Target sequence: MFLGNWYTVVVASNCSQFMKMKSMMKMPVNLITAHENGDLDVLMGFPGKDGCMKKDMYYRMISPGHYTLSTVAQSEVRIAETDYIHNAIEYSRKVSELEVVSAMVKLYAREADVHPGALAHFKMLMTAIGLTEENMVVLPHDVECVPGTF

Starting binder sequence: MSEELRKEYEELLREVDEIKEEYRKKAEDSDQAVAEAFYWGIAAIERIVEEIKKGKSVKEKIKELRELLKLLRQ

The predicted pose of the binder on its target:
């Protein structure tokens, strides 16, 4: 299972707000916990201007590895790949008025380092969904904001 | 600073308030990375405003603020 602490080490997206601000973004730490029904609590801690910030997300399970976000009704999330020990790749898309409005791919890692093999595979997947390296950022590790410690 | 620059800055500050509130609401409705992106938009505004208050390169910083707000409104 895709549980416990994960760094978000790489993100690629065509979301306009992401594209505007990606050069300023920092590496978050995510705490992922499961409910008995398979739903996930995802608590992201990330550095902000005045210290650590957090964002709580609820992933409602459709099937193992396939979720909708309870806070954004037209978003769906898939855990595309994971070895559960080192890396996981998440693909998500937001649909509005029956059109895909944005797509996002995230590379998670158990450590703050970016493994070259995992990055290469991530780039293959992001290219397959129509994104380019212009849509991508390797997030710098700055202040570590572990959820539950602030 | 000149009267014209001061009036421009006062207009920009009203836009700052509007954009910051809009961004807070959008961050609440967004997923992880998108929420972080909205919060950094707010932080970028606040950093420039703080620099203007310190009085360093005010004309240049007001121009930077104008361009930032234009970008964030796109």
């Amino acid at each position: 299972m895709f549980l416990g602490n994960w760094y978000t080490v790489v993100v690629a997206s065509n979301c306009s707000q992401f594209m505007k601000m990606k050069s300023m973004m920092k590496m978050p730490v995510n705490l992922i916990t499961a409910h008995e029904n398979g739903d996930l609590d995802v608590l992201m801690g990330f550095p902000g201007k005045d210290g650590c910030m957090k964002k709580d997300m609820y992933y409602r399970m459709i099937s193992p590895g396939h979720y909708t976000l309870s806070t954004v009704a037209q978003s769906e999330v898939r855990i595309a790949e994971t070895d559960y020990i080192h890396n996981a790749i998440e693909y998500s898309r937001k649909v509005s008025e029956l059109e895909v409005v944005s797509a996002m791919v995230k590379l998670y890692a158990r450590e703050a380092d970016v493994h070259p093999g995992a990055l290469a595979h991530f780039k293959m997947l992001m290219t397959a969904i129509g994104l380019t390296e212009e849509n991508m950022v390797v997030l710098p590790h700055d202040v570590e904001c572990v959820p539950g410690t602030f | 600073m000149s009267e014209e620059l001061r009036k421009e800055y006062e207009e920009l500050l009203r836009e700052v308030d509007e954009i910051k509130e809009e961004y807070r609401k959008k961050a609440e409705d967004s997923d992880q990375a998108v929420a972080e992106a909205f919060y950094w938009g707010i932080a970028a505004i606040e950093r420039i405003v703080e620099e203007i208050k310190k009085g360093k390169s005010v004309k240049e910083k007001i121009k930077e603020l104008r361009e930032l707000l234009k970008l964030l409104r796109q």

The target was a lipocalin/cytosolic fatty-acid binding domain-containing protein from Pleurodelinae, and the binder was a three-helix minibinder of 74 residues. The site combined a methionine-rich helical stretch of the target, from Gln17 to Met24, with nearby loops and strands bearing Met44, Phe46, Met53, Met104 and several lysines. The binder met it mainly through helix 2, while the end of helix 3 reached the target's Lys20. All structures and binding outcomes here came from computational prediction, and none was measured.

Design 1, S30N+E46K, was dropped, as it was predicted to bind worse than the starting binder. Before the change, the backbone of binder Ser30, in the loop ahead of helix 2, hydrogen-bonded to target Lys55, and binder Glu46 lay against target Lys49. The variant could not be placed reliably, so its contacts were unknown. A lysine facing Lys49 may have been repelled, but the two mutations were not separated.

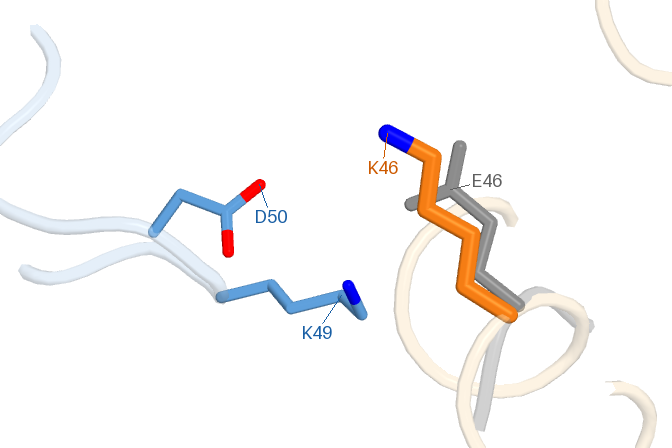
E46K near target Lys49 and Asp50, with the variant laid onto the earlier pose; in the close-ups, old side chains are gray, new ones orange and target residues blue. Only one of the repeated predictions is pictured each time, with dashes for its possible hydrogen bonds; the text follows the consensus of the predictions, so the two can differ.

Design 2, F38Y+W40Q, had a tighter predicted grip and became the current lead. Both mutations lay in helix 2. Binder Tyr38 rested on target Gln17 as the phenylalanine had. Binder Trp40 had covered target Met24, Met25 and Lys26, whereas Gln40 lay against Met25 and Phe46 and hydrogen-bonded to the Lys26 backbone. Binder Arg47 also gained a hydrogen bond to the backbone of target Met24. A slimmer side chain able to pair with exposed backbone plausibly suited this spot, though the gain belonged to the pair.

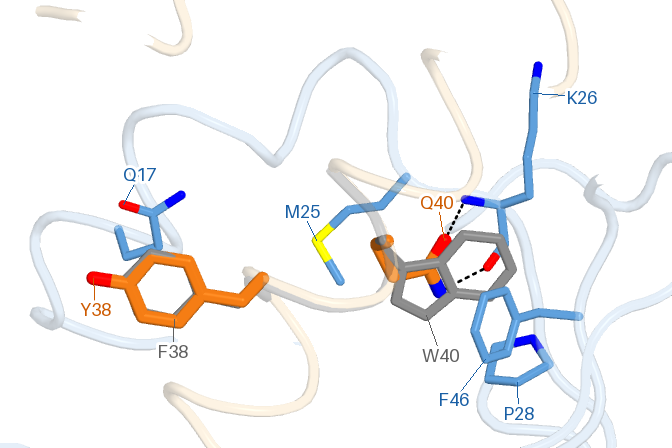
W40Q and F38Y beside target Gln17, Met25, Lys26, Pro28 and Phe46, with the old binder laid onto the new pose.

Design 3 introduced V34E, and predicted affinity rose, making it the current lead. Early in helix 2, the glutamate kept the valine's contact with target Cys15. Binder Ala33 now reached Cys15 too, and binder Ala37 met target Met21, while binder Tyr23 left target Gln17. The acid may have benefited from target Lys94 nearby, but no salt bridge appeared, and the contacts only partly explained the gain.

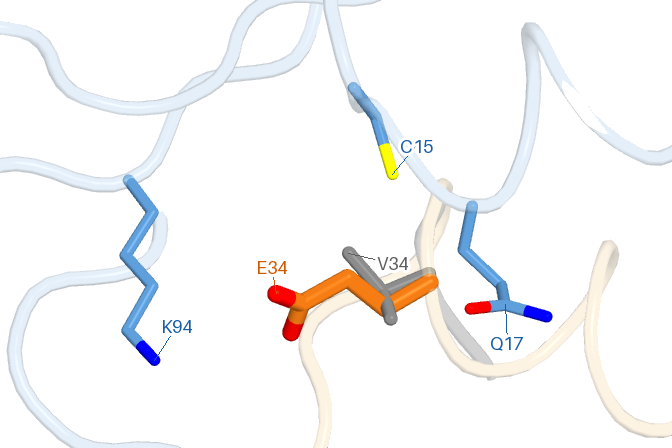
V34E with target Cys15, Gln17 and Lys94.

Design 4, D31N+E36R, was dropped, with far worse predicted binding. In the current lead, binder Asp31 in the loop lay against target Lys94 and hydrogen-bonded to Ser102. Binder Glu36 touched target Met25 and Met44 and formed a salt bridge with Lys106. The variant had no dependable pose. Removing both acids, and turning one positive, probably suited these target lysines poorly.

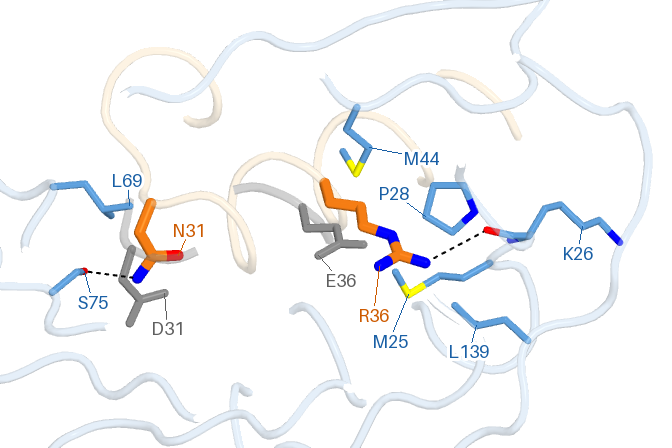
E36R and D31N among target Met25, Lys26, Pro28, Met44, Leu69, Ser75 and Leu139.

Design 5, L71E, had a modelled grip about as tight as the current lead's and was not kept. Binder Leu71, near the end of helix 3, had leaned on target Lys20. The glutamate hydrogen-bonded to that lysine through its own backbone and formed no salt bridge. An acid beside a lysine evidently offered no automatic advantage at this edge.

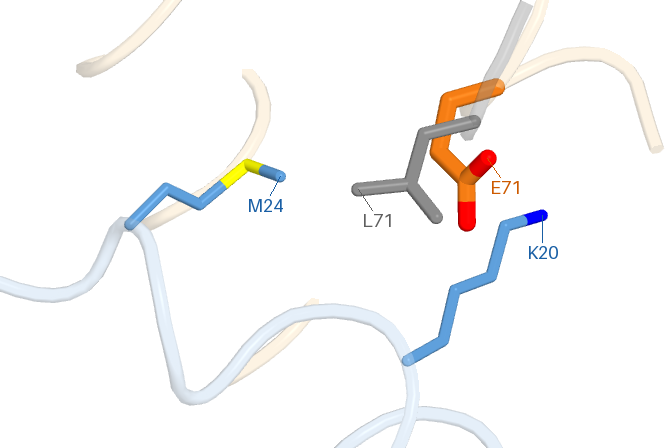
L71E beside target Lys20 and Met24.

Design 6 carried D31R+E46V, and predicted affinity fell below that of the current lead. Binder Arg31 only grazed target Leu69 and Ser70, giving up the aspartate's contacts with Lys94 and Ser102. Binder Val46 sat against target Gly48 and Lys49 but could not reproduce the glutamate's hydrogen bond to the Lys49 backbone. Either lost polar contact could have contributed, and both mutations were discarded.

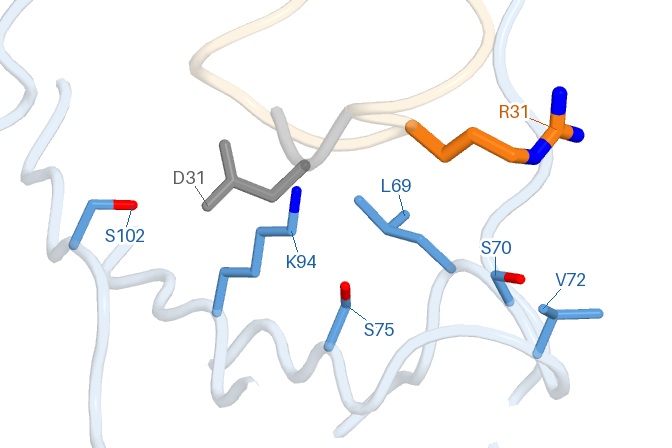
D31R with target Leu69, Ser70, Val72, Ser75, Lys94 and Ser102.

Design 7, A37I+Q40L, was predicted to bind far worse and was dropped. Binder Ala37 had nestled against target Gln17 and Met21, and binder Gln40 had hydrogen-bonded to the backbone of target Lys26. No reliable complex emerged for the variant. A branched isoleucine may have crowded the alanine's space, and leucine had no side-chain group to make the glutamine's bond.

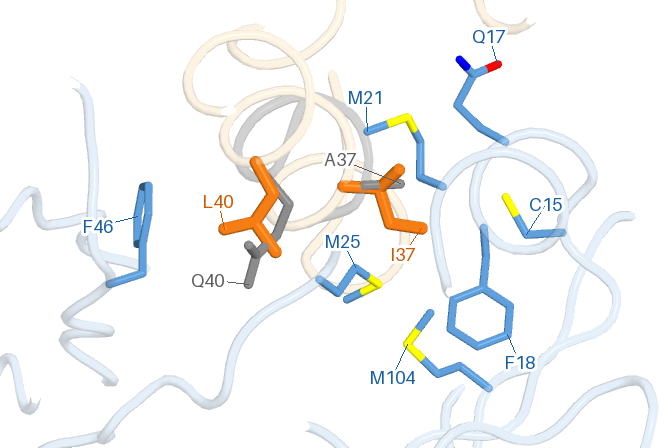
A37I and Q40L among target Cys15, Gln17, Phe18, Met21, Met25, Phe46 and Met104.

Design 8, Y38A, left the predicted grip essentially unchanged, so Tyr38 stayed. The binder's tyrosine had lain on target Gln17, while the alanine made no lasting contact. The ring therefore seemed dispensable, which suggested, without proving it, that W40Q had been the more useful half of design 2.

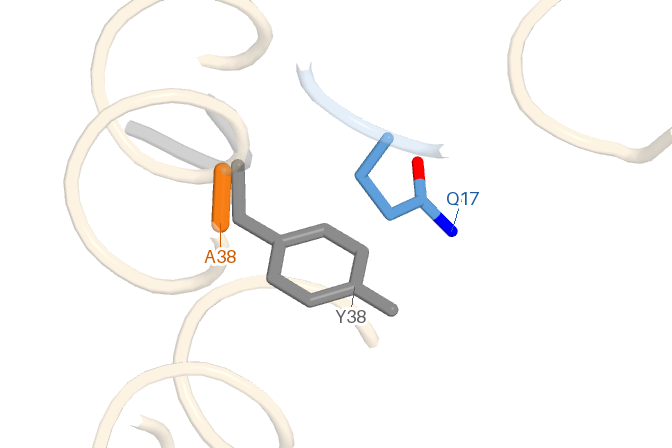
Y38A beside target Gln17.

Design 9 combined S30A+Q32K; predicted affinity increased, and it became the current lead. Binder Gln32, at the start of helix 2, had rested on target Met57. Lys32 stretched along target Met57, Tyr59, Leu69, Val77 and Met104, hydrogen-bonded to Tyr59 and formed a salt bridge with Glu90, while its backbone bonded to Ser75. Lysine's long hydrocarbon stem and charged tip appeared well matched to a greasy pocket containing an acid, despite target Lys106 nearby. Binder Ala30 made a backbone-to-backbone hydrogen bond with target Ala73, where the serine had only brushed Val72.

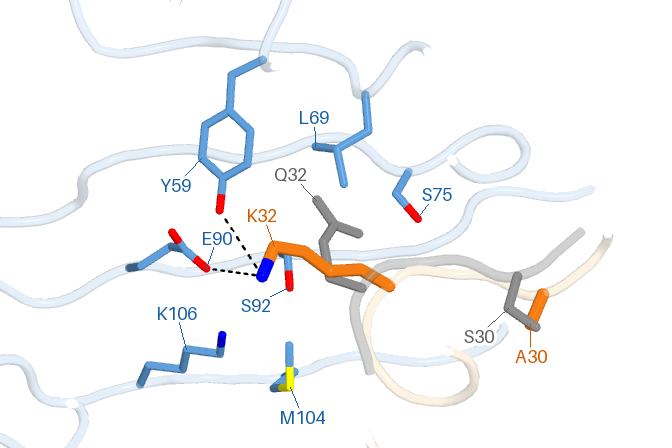
Q32K and S30A with target Tyr59, Leu69, Ser75, Glu90, Ser92, Met104 and Lys106.

Design 10, A37L, was dropped because its predicted binding was far worse. The leucine kept target Gln17 and reached Phe18 and Met25 in place of Met21. Elsewhere, binder Asp31 lost target Lys94 and Ser102, and binder Lys32 lost its hydrogen bond to target Tyr59. A new salt bridge from binder Glu34 to Lys94 did not compensate. The extra bulk probably kept helix 2 from seating properly, which would also fit the isoleucine in design 7.

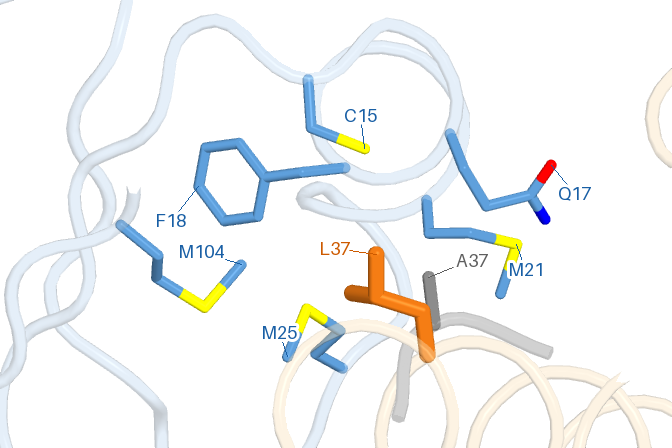
A37L among target Cys15, Gln17, Phe18, Met21, Met25 and Met104.

Design 11, D31L+Q40I, had a far looser computed grip and was set aside. Binder Leu31 lay against target Ser92, Arg93, Lys94 and Met104, without the aspartate's bond to Ser102. Binder Ile40 touched target Met21, Met24 and Met25, without the glutamine's bond to the Lys26 backbone. The whole binder shifted, and its Lys32 came away from target Tyr59 and Leu69. Hydrophobic contact seemed a poor substitute for hydrogen bonds that may have fixed the helix's position.

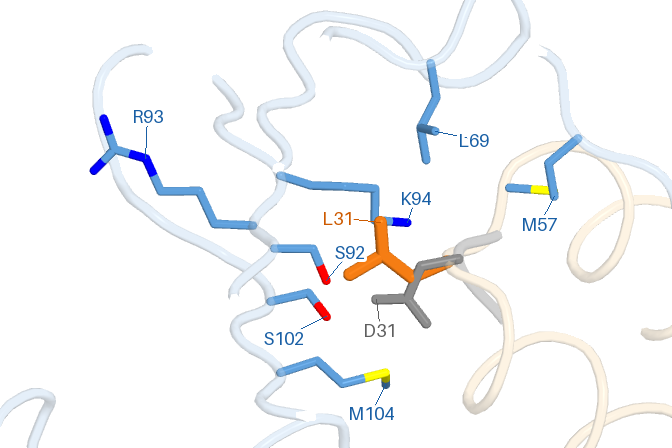
D31L with target Met57, Leu69, Ser92, Arg93, Lys94, Ser102 and Met104, the old binder laid onto the new pose.

Design 12 carried A33L+Y39L, and predicted affinity dropped far below the current lead's. Binder Ala33 had fitted against target Cys15 and Met104. The leucine kept Met104 but left Cys15 for Arg93 and Lys94. Binder Leu39 retained the tyrosine's contact with target Lys55 and added Phe46. Binder Asp31 lost its bond to target Ser102, and binder Lys32 lost target Ser75 and Val77. Crowding at position 33 was a plausible cause, though the pair could not establish that. Neither mutation was kept.

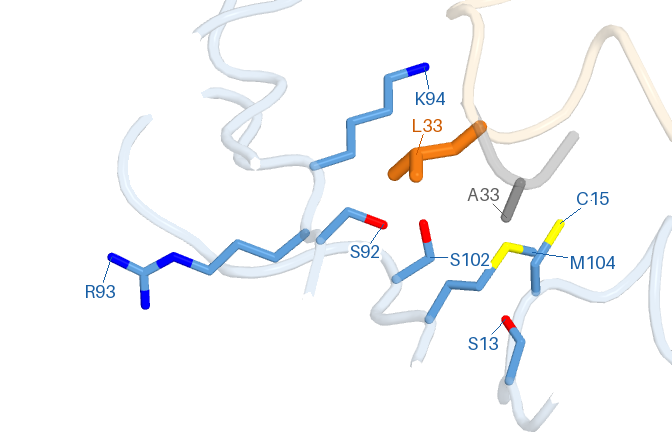
A33L among target Ser13, Cys15, Ser92, Arg93, Lys94, Ser102 and Met104.

Design 13, A30S, brought neither gain nor loss in predicted binding, and Ala30 was retained. Restoring serine to the binder's loop removed the backbone hydrogen bond with target Ala73 and left no persistent contact. Because this reversed half of design 9 at no evident cost, it pointed to Q32K as the source of that improvement.

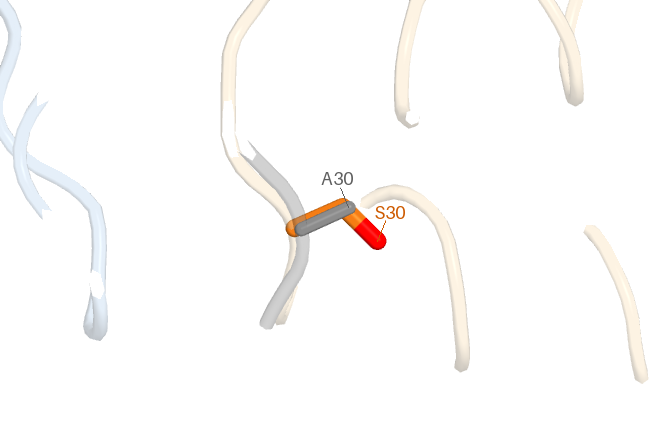
A30S on the binder, with no target residue near enough to be drawn.

Design 14, L68M, gripped no more and no less tightly in the model and was not adopted. In helix 3, the methionine lay against target Met24 just as the leucine had. Binder Lys32 lost contact with target Met57, with no evident effect. Either hydrophobic side chain seemed adequate at position 68.

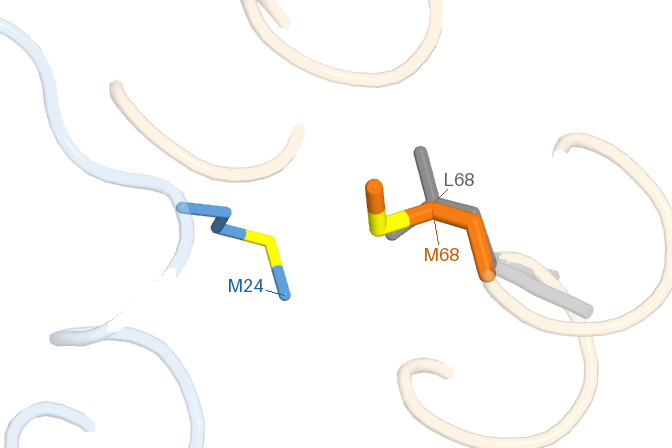
L68M beside target Met24.

Design 15 introduced D29M+A30V, and predicted affinity decreased, so the current lead stood. At the end of binder helix 1, Met29 only skimmed target Val72 and Ala73, little more than the aspartate had done. Binder Val30 brushed target Thr71 and Ala73 without the backbone bond, and binder Lys32 lost target Met104. Design 13 had shed that same bond harmlessly, so the cause may instead have been the lost acid or a branched residue straining the turn.

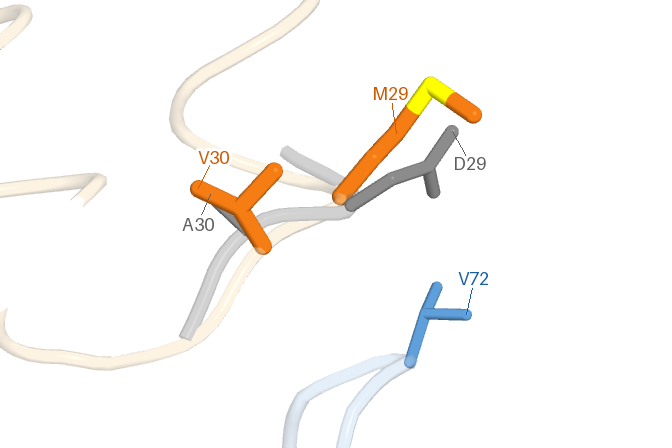
A30V and D29M near target Val72.

Design 16, A33V, was predicted to bind worse and was dropped. The valine touched target Cys15 and Met104, as the alanine had, but more distant contacts disappeared. Binder Glu36 left target Met57, and the backbones of binder Leu71 and Leu72 lost their hydrogen bonds to target Lys20. Even a modest increase in size apparently nudged the binder out of place, consistent with the leucine in design 12.

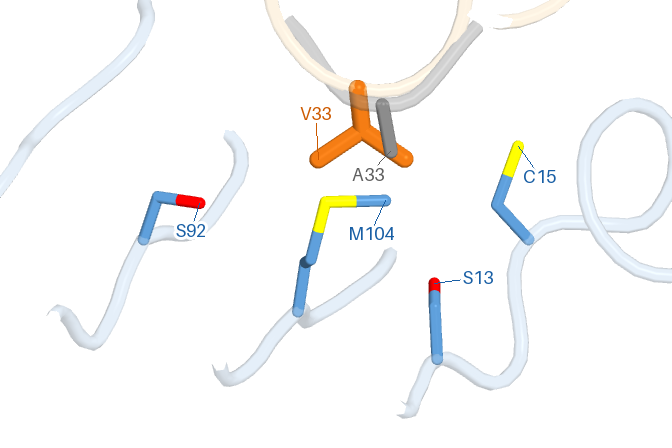
A33V with target Ser13, Cys15, Ser92 and Met104.

Design 17, E46N+L72M, had a tighter predicted grip and became the current lead. Late in helix 2, binder Asn46 stayed against target Lys49 but gave up the glutamate's hydrogen bond to its backbone, so that bond was apparently not essential. In helix 3, binder Met72 preserved the leucine's contacts with target Lys20 and Met21. Binder Ile42 gained target Met53, while binder Ala37 lost Met21 and binder Ala43 lost target Phe46. These small exchanges did not clearly explain the gain or assign it to either mutation.

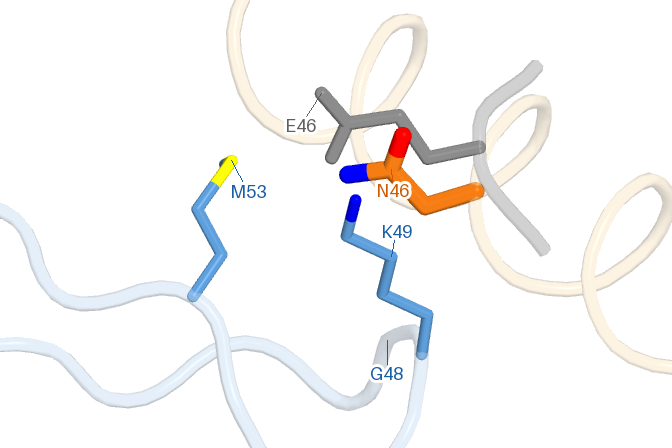
E46N near target Gly48, Lys49 and Met53.

Design 18 carried Y39F, and predicted affinity matched the current lead, which was retained. Binder Tyr39, midway along helix 2, had lain against target Met44, Phe46, Met53 and Lys55. Phenylalanine kept Phe46 and Lys55 but no longer reached the methionines. The hydroxyl therefore seemed to add little.

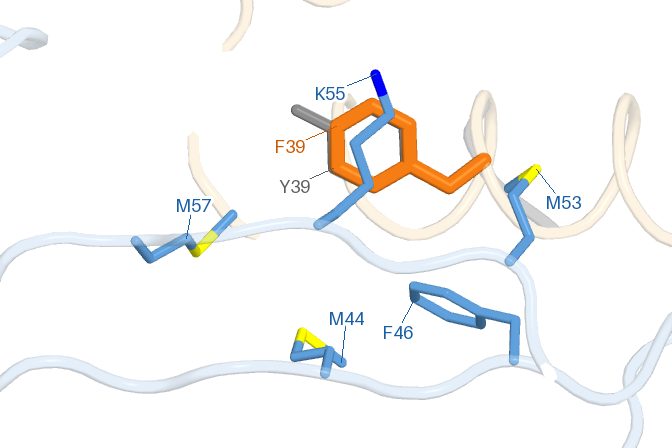
Y39F among target Met44, Phe46, Met53, Lys55 and Met57.

Design 17 was the best overall, carrying S30A+Q32K+V34E+F38Y+W40Q+E46N+L72M. It was predicted to bind far better than the starting binder, and its interface was modelled with confidence.

Final binder sequence: MSEELRKEYEELLREVDEIKEEYRKKAEDADKAEAEAYYQGIAAINRIVEEIKKGKSVKEKIKELRELLKLMRQ

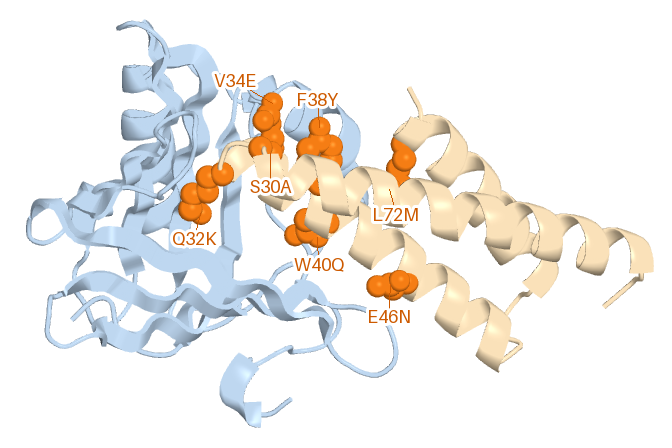
The whole final complex, with the target pale blue, the binder pale orange and side chains that differ from the start shown as orange spheres.

Taken together, the predictions favored a closely seated helix 2 held by well-placed polar side chains. The clearest preferences were for lysine at binder position 32, reaching past hydrophobic residues to target Tyr59 and Glu90, and for glutamate over valine at 34. Small side chains mattered at 33, facing target Cys15 and Met104, and at 37, facing target Gln17, where alanine outperformed every larger residue tried.

The predictions also favored keeping binder Asp31 by target Lys94 and Ser102, binder Glu36 by target Lys106, and binder Gln40 on the backbone of target Lys26, although these were only ever changed in pairs of mutations. Binder position 39 accepted either tyrosine or phenylalanine against target Phe46, and Asn46 and Met72 were favored together. There was more freedom at binder positions 38, 68 and 71, and between alanine and serine at 30.

The changes to avoid were added bulk at binder positions 33 and 37 and, less certainly, hydrophobic replacements at 29 to 31 or 40 and positive charges at 31, 36 or 46. Although the site was rich in methionine, making the binder greasier did not in itself improve predicted binding.